The target was a bacterial phosphoesterase, possibly one domain of a larger protein.

Target sequence: MTRLFITADIHGSLNTWMTIKGLMKPADCLVIAGDLFDTRYGNYSHTDFQPEFIKEDIQKLSQKVYYVYGNCDVPSFFPGYGSTLGFTTLGKNIFLHHGHGTPPIPENTDVIISGHTHCCCLEKKGAQVFMNPGSLTNPRNNVYTYGIIDKFKAEIWDLKTGRSLGAMDL

Starting binder, an 86-residue miniprotein: QSEIYKLYSDFVDEMIEKIYDVIDENPNNLTEEVVAKLFKEQLKEFKKKYGKKAVKKLMRKFGKSAWELFLVVMRHYRAEEERDRQ

Computed backbone of the complex, before any changes:
């Protein structure tokens, strides 16, 4: 029923934002591991770069949003958040950060979600699951991905093929 | 500027609801032909609500992007439903 739609490194892309909204379900929570807007370095001459619209639109979502700043975000553009966020959902303790720093990970963390690299990753280290959803905007490995977490598994989906690239039991 | 992006967002949101209703009823019914039919219906509804000029501008700027988005959504919704049945 409830699941987490995991993304990162949108960098103000309207096409990516609309795609995310289209793929989300009513019961989803949206998780964004930083660099949503990129108002620090973004190219305002690019017609797809629409951080102001995304800022307005995300505030209208009925779904719960978990968000942390990335290194390309300017906090004053969209205030009220931090660089890390810990939360509990689906019976799991989740730690969200962008990945451009090395914040201390709380001891009881089950899932660590990060972005920054623009390359998806899903791996287990001891009892902890690490997920990077990659980027739906400009992946460095040219593989456009997002993550899904439900109470049973963490999974990476390929946007272009509509196929799972891998799953990991929680 | 702001108005066209809001119109596009509303168009997408309403179209996604139509796609979701199809797959919720029977995922096997969600085909490219059905998505095309829903797209025409959405255009007709939007012309009634906002006028022909506004929809023409919307389609000129975002029509191709909207169509491609709906095909991606169709593909992923079908894949997820197929998985949930197993």

The site ran from a helical surface of the target, including Leu14, Met18, Gly22 and Leu23, to strands bearing Arg3, Tyr146 and Trp157. The binder met it with its first and third helices. All structures and outcomes here came from prediction and may not reflect real binding.

## Design 1: positions 69 and 77

The binder received isoleucine in place of Leu69, which lay against the target's Met18 and Thr19, and arginine in place of Tyr77, which touched Leu23 and hydrogen-bonded to the Gly22 and Met24 backbone. With these introduced, binding was predicted to improve, and this became the current lead.

Ile69 kept the same partners. Arg77 bonded to the target's Leu23 and Met24 backbone and lay along Lys25, despite the like-charged Arg3 nearby. Arginine suits exposed carbonyls, but neither replacement was tested alone.

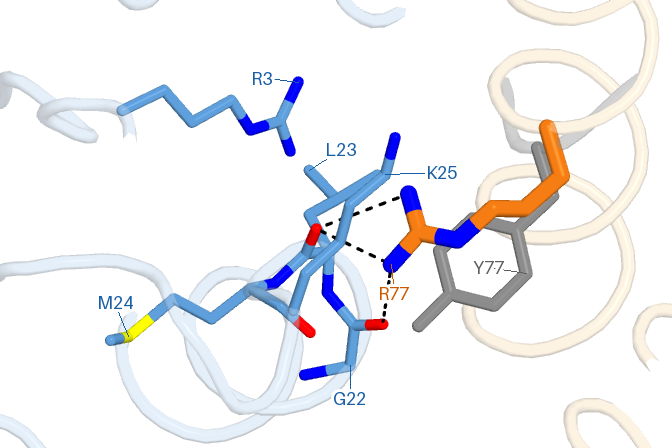
Arginine in place of Tyr77 near target Arg3 and Gly22 to Lys25, with the old side chain gray, the new orange and the target blue. Throughout, dashed lines are the polar contacts of just the one model drawn; some don't hold up in repeat predictions, and the text doesn't count them.

## Design 2: positions 69 and 80

Threonine went in place of Ile69, beside the target's Met18 and Thr19, and leucine in place of Glu80, which formed salt bridges with Arg3 and Lys25. Against the current lead, predicted affinity stayed near baseline, and neither was kept.

Thr69 only grazed its partners, while Leu80 traded the salt bridges for packing on the target's Trp157. That nonpolar contact may have offset the losses.

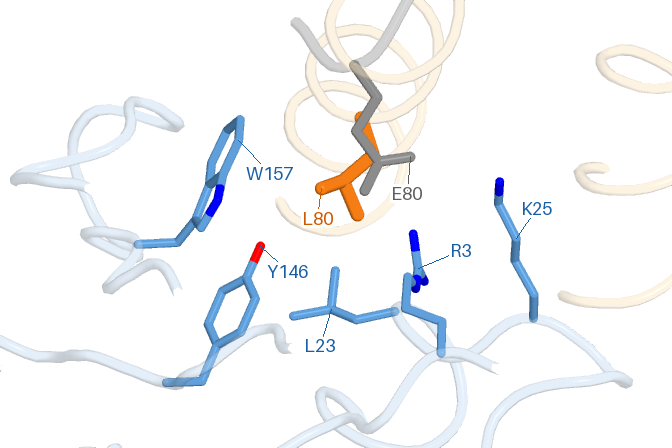
Leucine in place of Glu80, with target Arg3, Lys25 and Trp157.

## Design 3: positions 69 and 80 again

This design had leucine in place of Ile69, over the target's Met18 and Thr19, and aspartate in place of Glu80, the partner of Arg3 and Lys25. In the model it plausibly bound worse, and was dropped.

Both residues kept those partners, so the contacts explained little. Aspartate's poorer fit in a helix may have contributed.

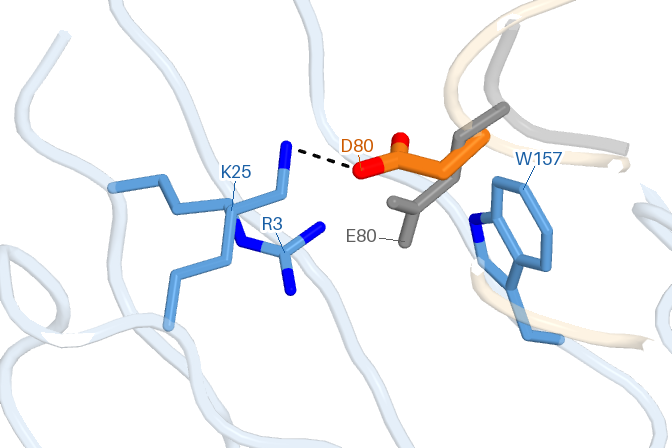
Aspartate in place of Glu80, with target Arg3, Lys25 and Trp157.

## Design 4: positions 75 and 76

Leucine went in place of Arg75, which bonded to the target's Lys160 backbone, and tryptophan in place of His76. That histidine nestled among the target's Leu23, Tyr146, Leu159 and Gly162, hydrogen-bonding to Tyr146 and the Asp158 and Leu159 backbone. The predicted binding outlook was strongly negative, and the current lead stood.

Leu75 scarcely reached the target. Trp76 shifted toward the target's Arg3 and Trp157 without histidine's hydrogen bonds, probably too bulky for the niche.

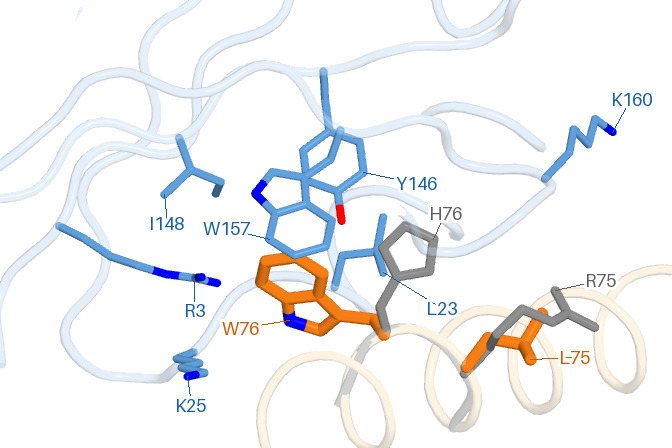
Tryptophan in place of His76 and leucine in place of Arg75, with target Leu23, Tyr146, Trp157 and Lys160.

## Design 5: positions 62 and 73

Methionine went in place of Phe62, which touched the target's Leu14, and alanine in place of Val73, which covered Gly22. For this variant, computed binding persisted about unchanged, and neither was kept.

Met62 made no lasting contact and Ala73 only brushed the target, suggesting that the original contacts contributed modestly.

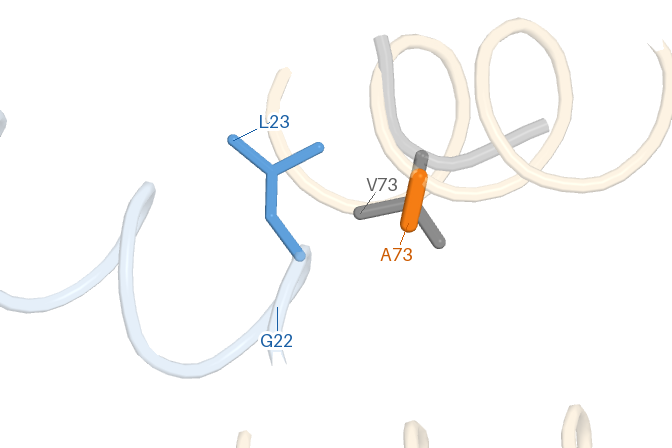
Alanine in place of Val73, with target Gly22 and Leu23.

## Design 6: positions 73 and 76

Next came isoleucine in place of Val73, over the target's Gly22, and phenylalanine in place of His76, bonded to Tyr146 and the nearby backbone. Introduced together, they were a large setback for predicted binding and were discarded.

Ile73 still covered Gly22. Phe76 touched the same target residues as histidine but made no hydrogen bonds, suggesting that filling the niche was not enough.

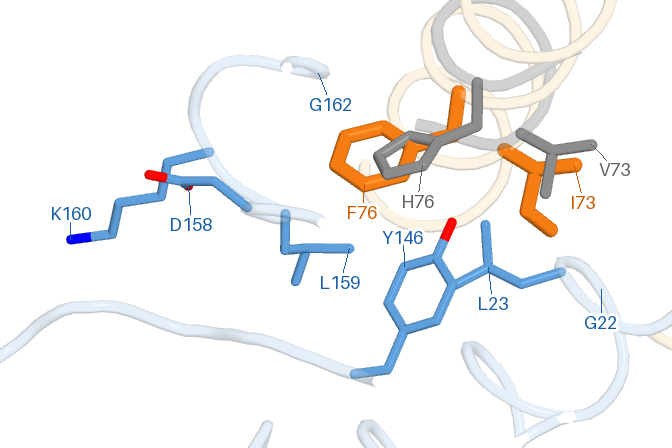
Phenylalanine in place of His76 and isoleucine in place of Val73, with target Gly22, Tyr146 and Leu159.

## Design 7: positions 73 and 75

Isoleucine in place of Val73, over the target's Gly22, was now paired with phenylalanine in place of Arg75, which lay along Lys160 to Gly162. With these introduced, binding was expected to weaken, and the current lead stood.

Phe75 made only glancing contact, and the binder's Val72 lost the target's Leu23. Ile73 stayed on Gly22, where extra bulk might have held the helix away, though the cause was not isolated.

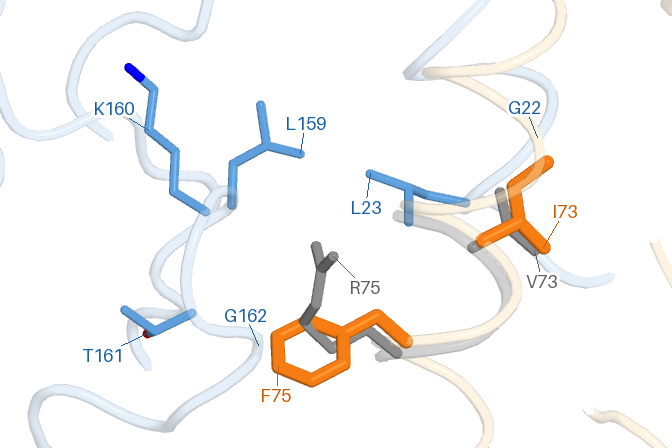
Phenylalanine in place of Arg75 and isoleucine in place of Val73, with target Gly22 and Lys160 to Gly162.

## Design 8: positions 9 and 69

Threonine went in place of Ser9, which touched the target's Met18 and Phe53 and bonded to Lys21, and phenylalanine in place of Ile69, on Met18 and Thr19. Relative to the current lead, predicted affinity fell sharply, and both were dropped.

Thr9 lost the hydrogen bond, Phe69 reached the target's Gly22, and the binder's Tyr5 lost its bond to Gln50. Larger side chains flanking Met18 may have displaced the first helix.

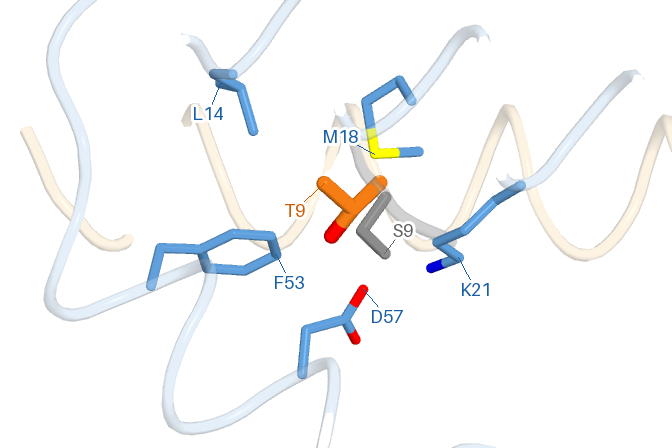
Threonine in place of Ser9, with target Met18, Lys21 and Phe53.

## Design 9: positions 72 and 79

Isoleucine went in place of Val72, which touched the target's Leu23 and Leu159, and glycine in place of Ala79, against Trp157. The modelled binder plausibly bound better and became the current lead, carrying both forward.

Ile72 kept both leucines and also reached the target's Thr19, while Gly79 made little contact. Fuller nonpolar packing was a likely reason, though glycine's share was unknown.

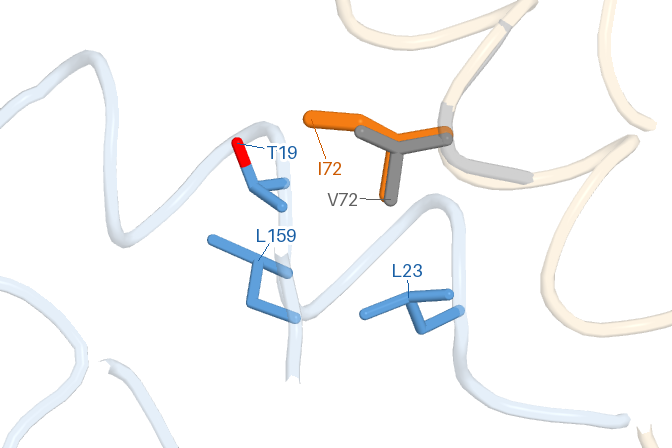
Isoleucine in place of Val72, with target Thr19, Leu23 and Leu159.

## Design 10: positions 6 and 75

Arginine went in place of Lys6, which grazed the target's Phe53 and Glu56, and leucine in place of Arg75, by now only skimming Lys160 and Gly162. The computed binding outlook was neutral, and neither was kept.

Arg6 stayed peripheral, and Leu75 rested on the target's Thr161 and Gly162. This tolerance, albeit in a newer background, pointed to Trp76 as the main problem in design 4.

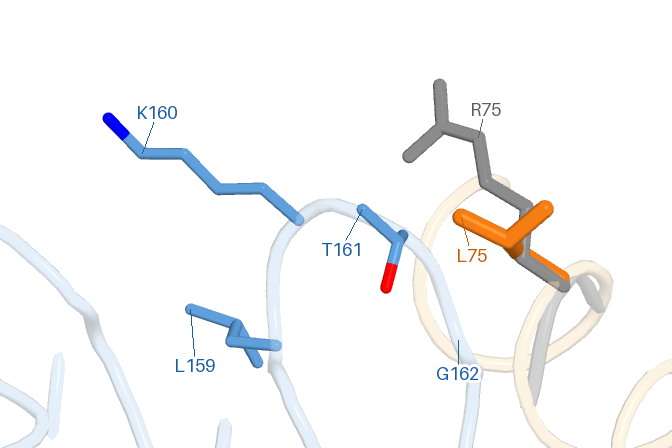
Leucine in place of Arg75, with target Leu159 to Gly162.

## Design 11: positions 5 and 68

Threonine went in place of Tyr5, which touched the target's Leu14 and Phe53 and bonded to Gln50, and arginine in place of Glu68, which had no stable partner. For this variant, predicted binding held about level, and the current lead remained.

Thr5 kept Leu14 and Phe53 but lost Gln50, and Arg68 just reached the target's Asn15. The Gln50 bond therefore seemed dispensable.

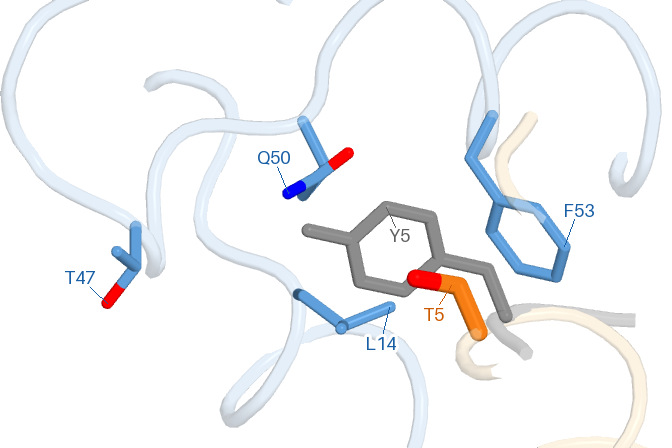
Threonine in place of Tyr5, with target Leu14, Gln50 and Phe53.

## Design 12: positions 69 and 77

Glutamine went in place of Ile69, on the target's Met18 and Thr19, and isoleucine in place of Arg77, which bonded to the Leu23 backbone and lay along Lys25. The pair was a major setback for modelled binding and was discarded.

Gln69 retained only Met18, and Ile77 lost steady contact. Isoleucine's side chain cannot bond to a backbone, and glutamine is polar for a methionine surface, so either could have hurt.

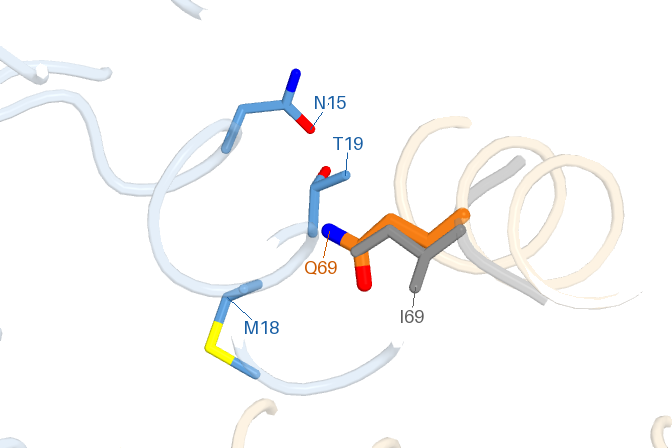
Glutamine in place of Ile69, with target Asn15, Met18 and Thr19.

## Design 13: positions 77 and 80

Glutamine went in place of Arg77, at the target's Leu23 and Lys25, and aspartate in place of Glu80, which engaged Arg3, Lys25 and Trp157. With these introduced, binding was predicted to weaken, and neither was kept.

Gln77 had no stable partner and Asp80 held only Lys25. Both shorter side chains probably lacked reach.

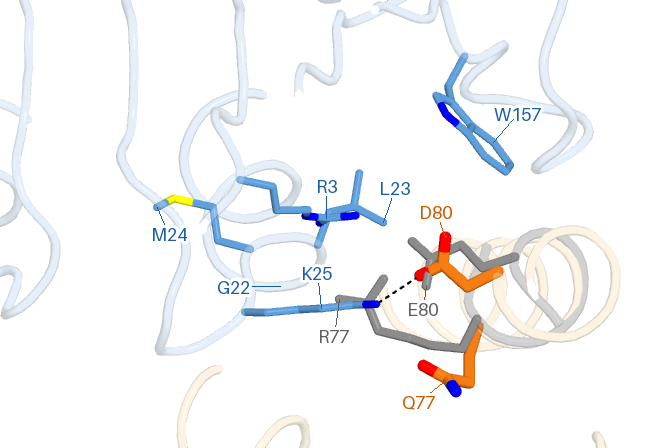
Glutamine in place of Arg77 and aspartate in place of Glu80, with target Arg3, Leu23, Lys25 and Trp157.

## Design 14: positions 16 and 82

Leucine went in place of Ile16, over the target's Gly22, and isoleucine in place of Glu82, which formed a salt bridge with Arg163. Against the current lead, expected affinity dropped, and both were set aside.

Leu16 still covered Gly22, but Ile82 lost the target, and the binder's Tyr20 moved its backbone bond from the target's Met24 to Gly22. The lost charge pair or this shift could have been responsible.

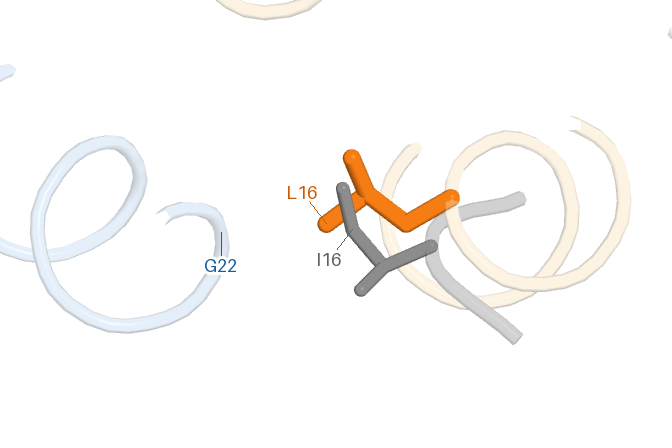
Leucine in place of Ile16, with target Gly22.

## Design 15: positions 76 and 83

Aspartate went in place of His76, in the niche by the target's Tyr146, and histidine in place of Arg83, which paired with Glu155 and touched Trp157. In the model this binder plausibly bound far worse, and it was dropped.

Asp76 kept the Tyr146 bond but lost the backbone bonds and most packing, while His83 held Glu155 through a hydrogen bond instead of a salt bridge. A short acid probably suited the partly nonpolar niche poorly.

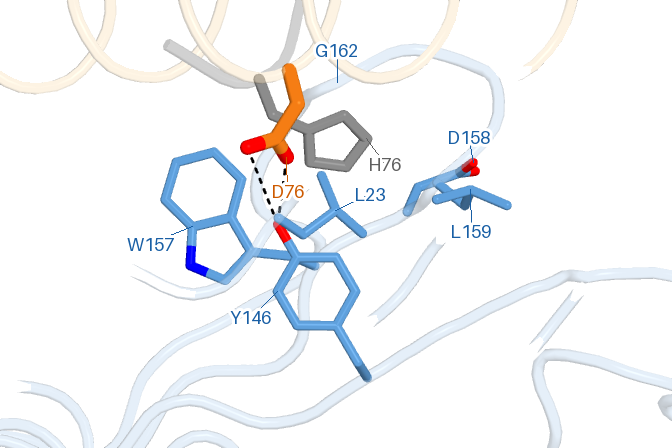
Aspartate in place of His76, with target Leu23, Tyr146, Asp158 and Leu159.

## The overall best and what this target favors

Design 9 was the overall best, differing from the start by Ile69, Ile72, Arg77 and Gly79. It had a confidently modelled interface and better predicted binding than the starting binder.

Final sequence: QSEIYKLYSDFVDEMIEKIYDVIDENPNNLTEEVVAKLFKEQLKEFKKKYGKKAVKKLMRKFGKSAWEIFLIVMRHRRGEEERDRQ

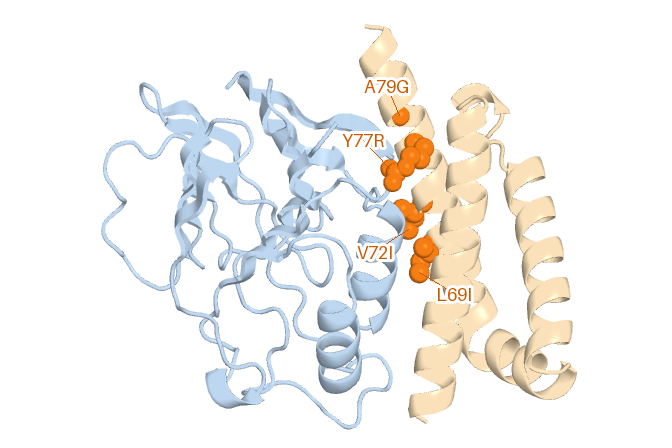
The final complex, with the target pale blue, the binder pale orange and the side chains differing from the start as orange spheres.

The predictions most clearly favored histidine at binder position 76, packing and hydrogen-bonding by the target's Tyr146 and Leu159. Every design replacing it fared far worse, though each carried another replacement. They also favored isoleucine at 69 and 72 over the target's Met18, Thr19 and Leu23, and a long hydrogen-bond donor at 77 to reach its backbone.

Around that core, the preferred designs kept small side chains at 9 and 73, Ile16 over the target's Gly22, and Glu82 and Arg83 opposite its Arg163 and Glu155. Positions 5, 6, 62 and 68 seemed permissive, and 75 and 80 accepted leucine. With the caveat that all replacements came in pairs, the predictions argued against phenylalanine or glutamine at 69, phenylalanine at 75, isoleucine at 73, shorter side chains at 77 and aspartate at 80.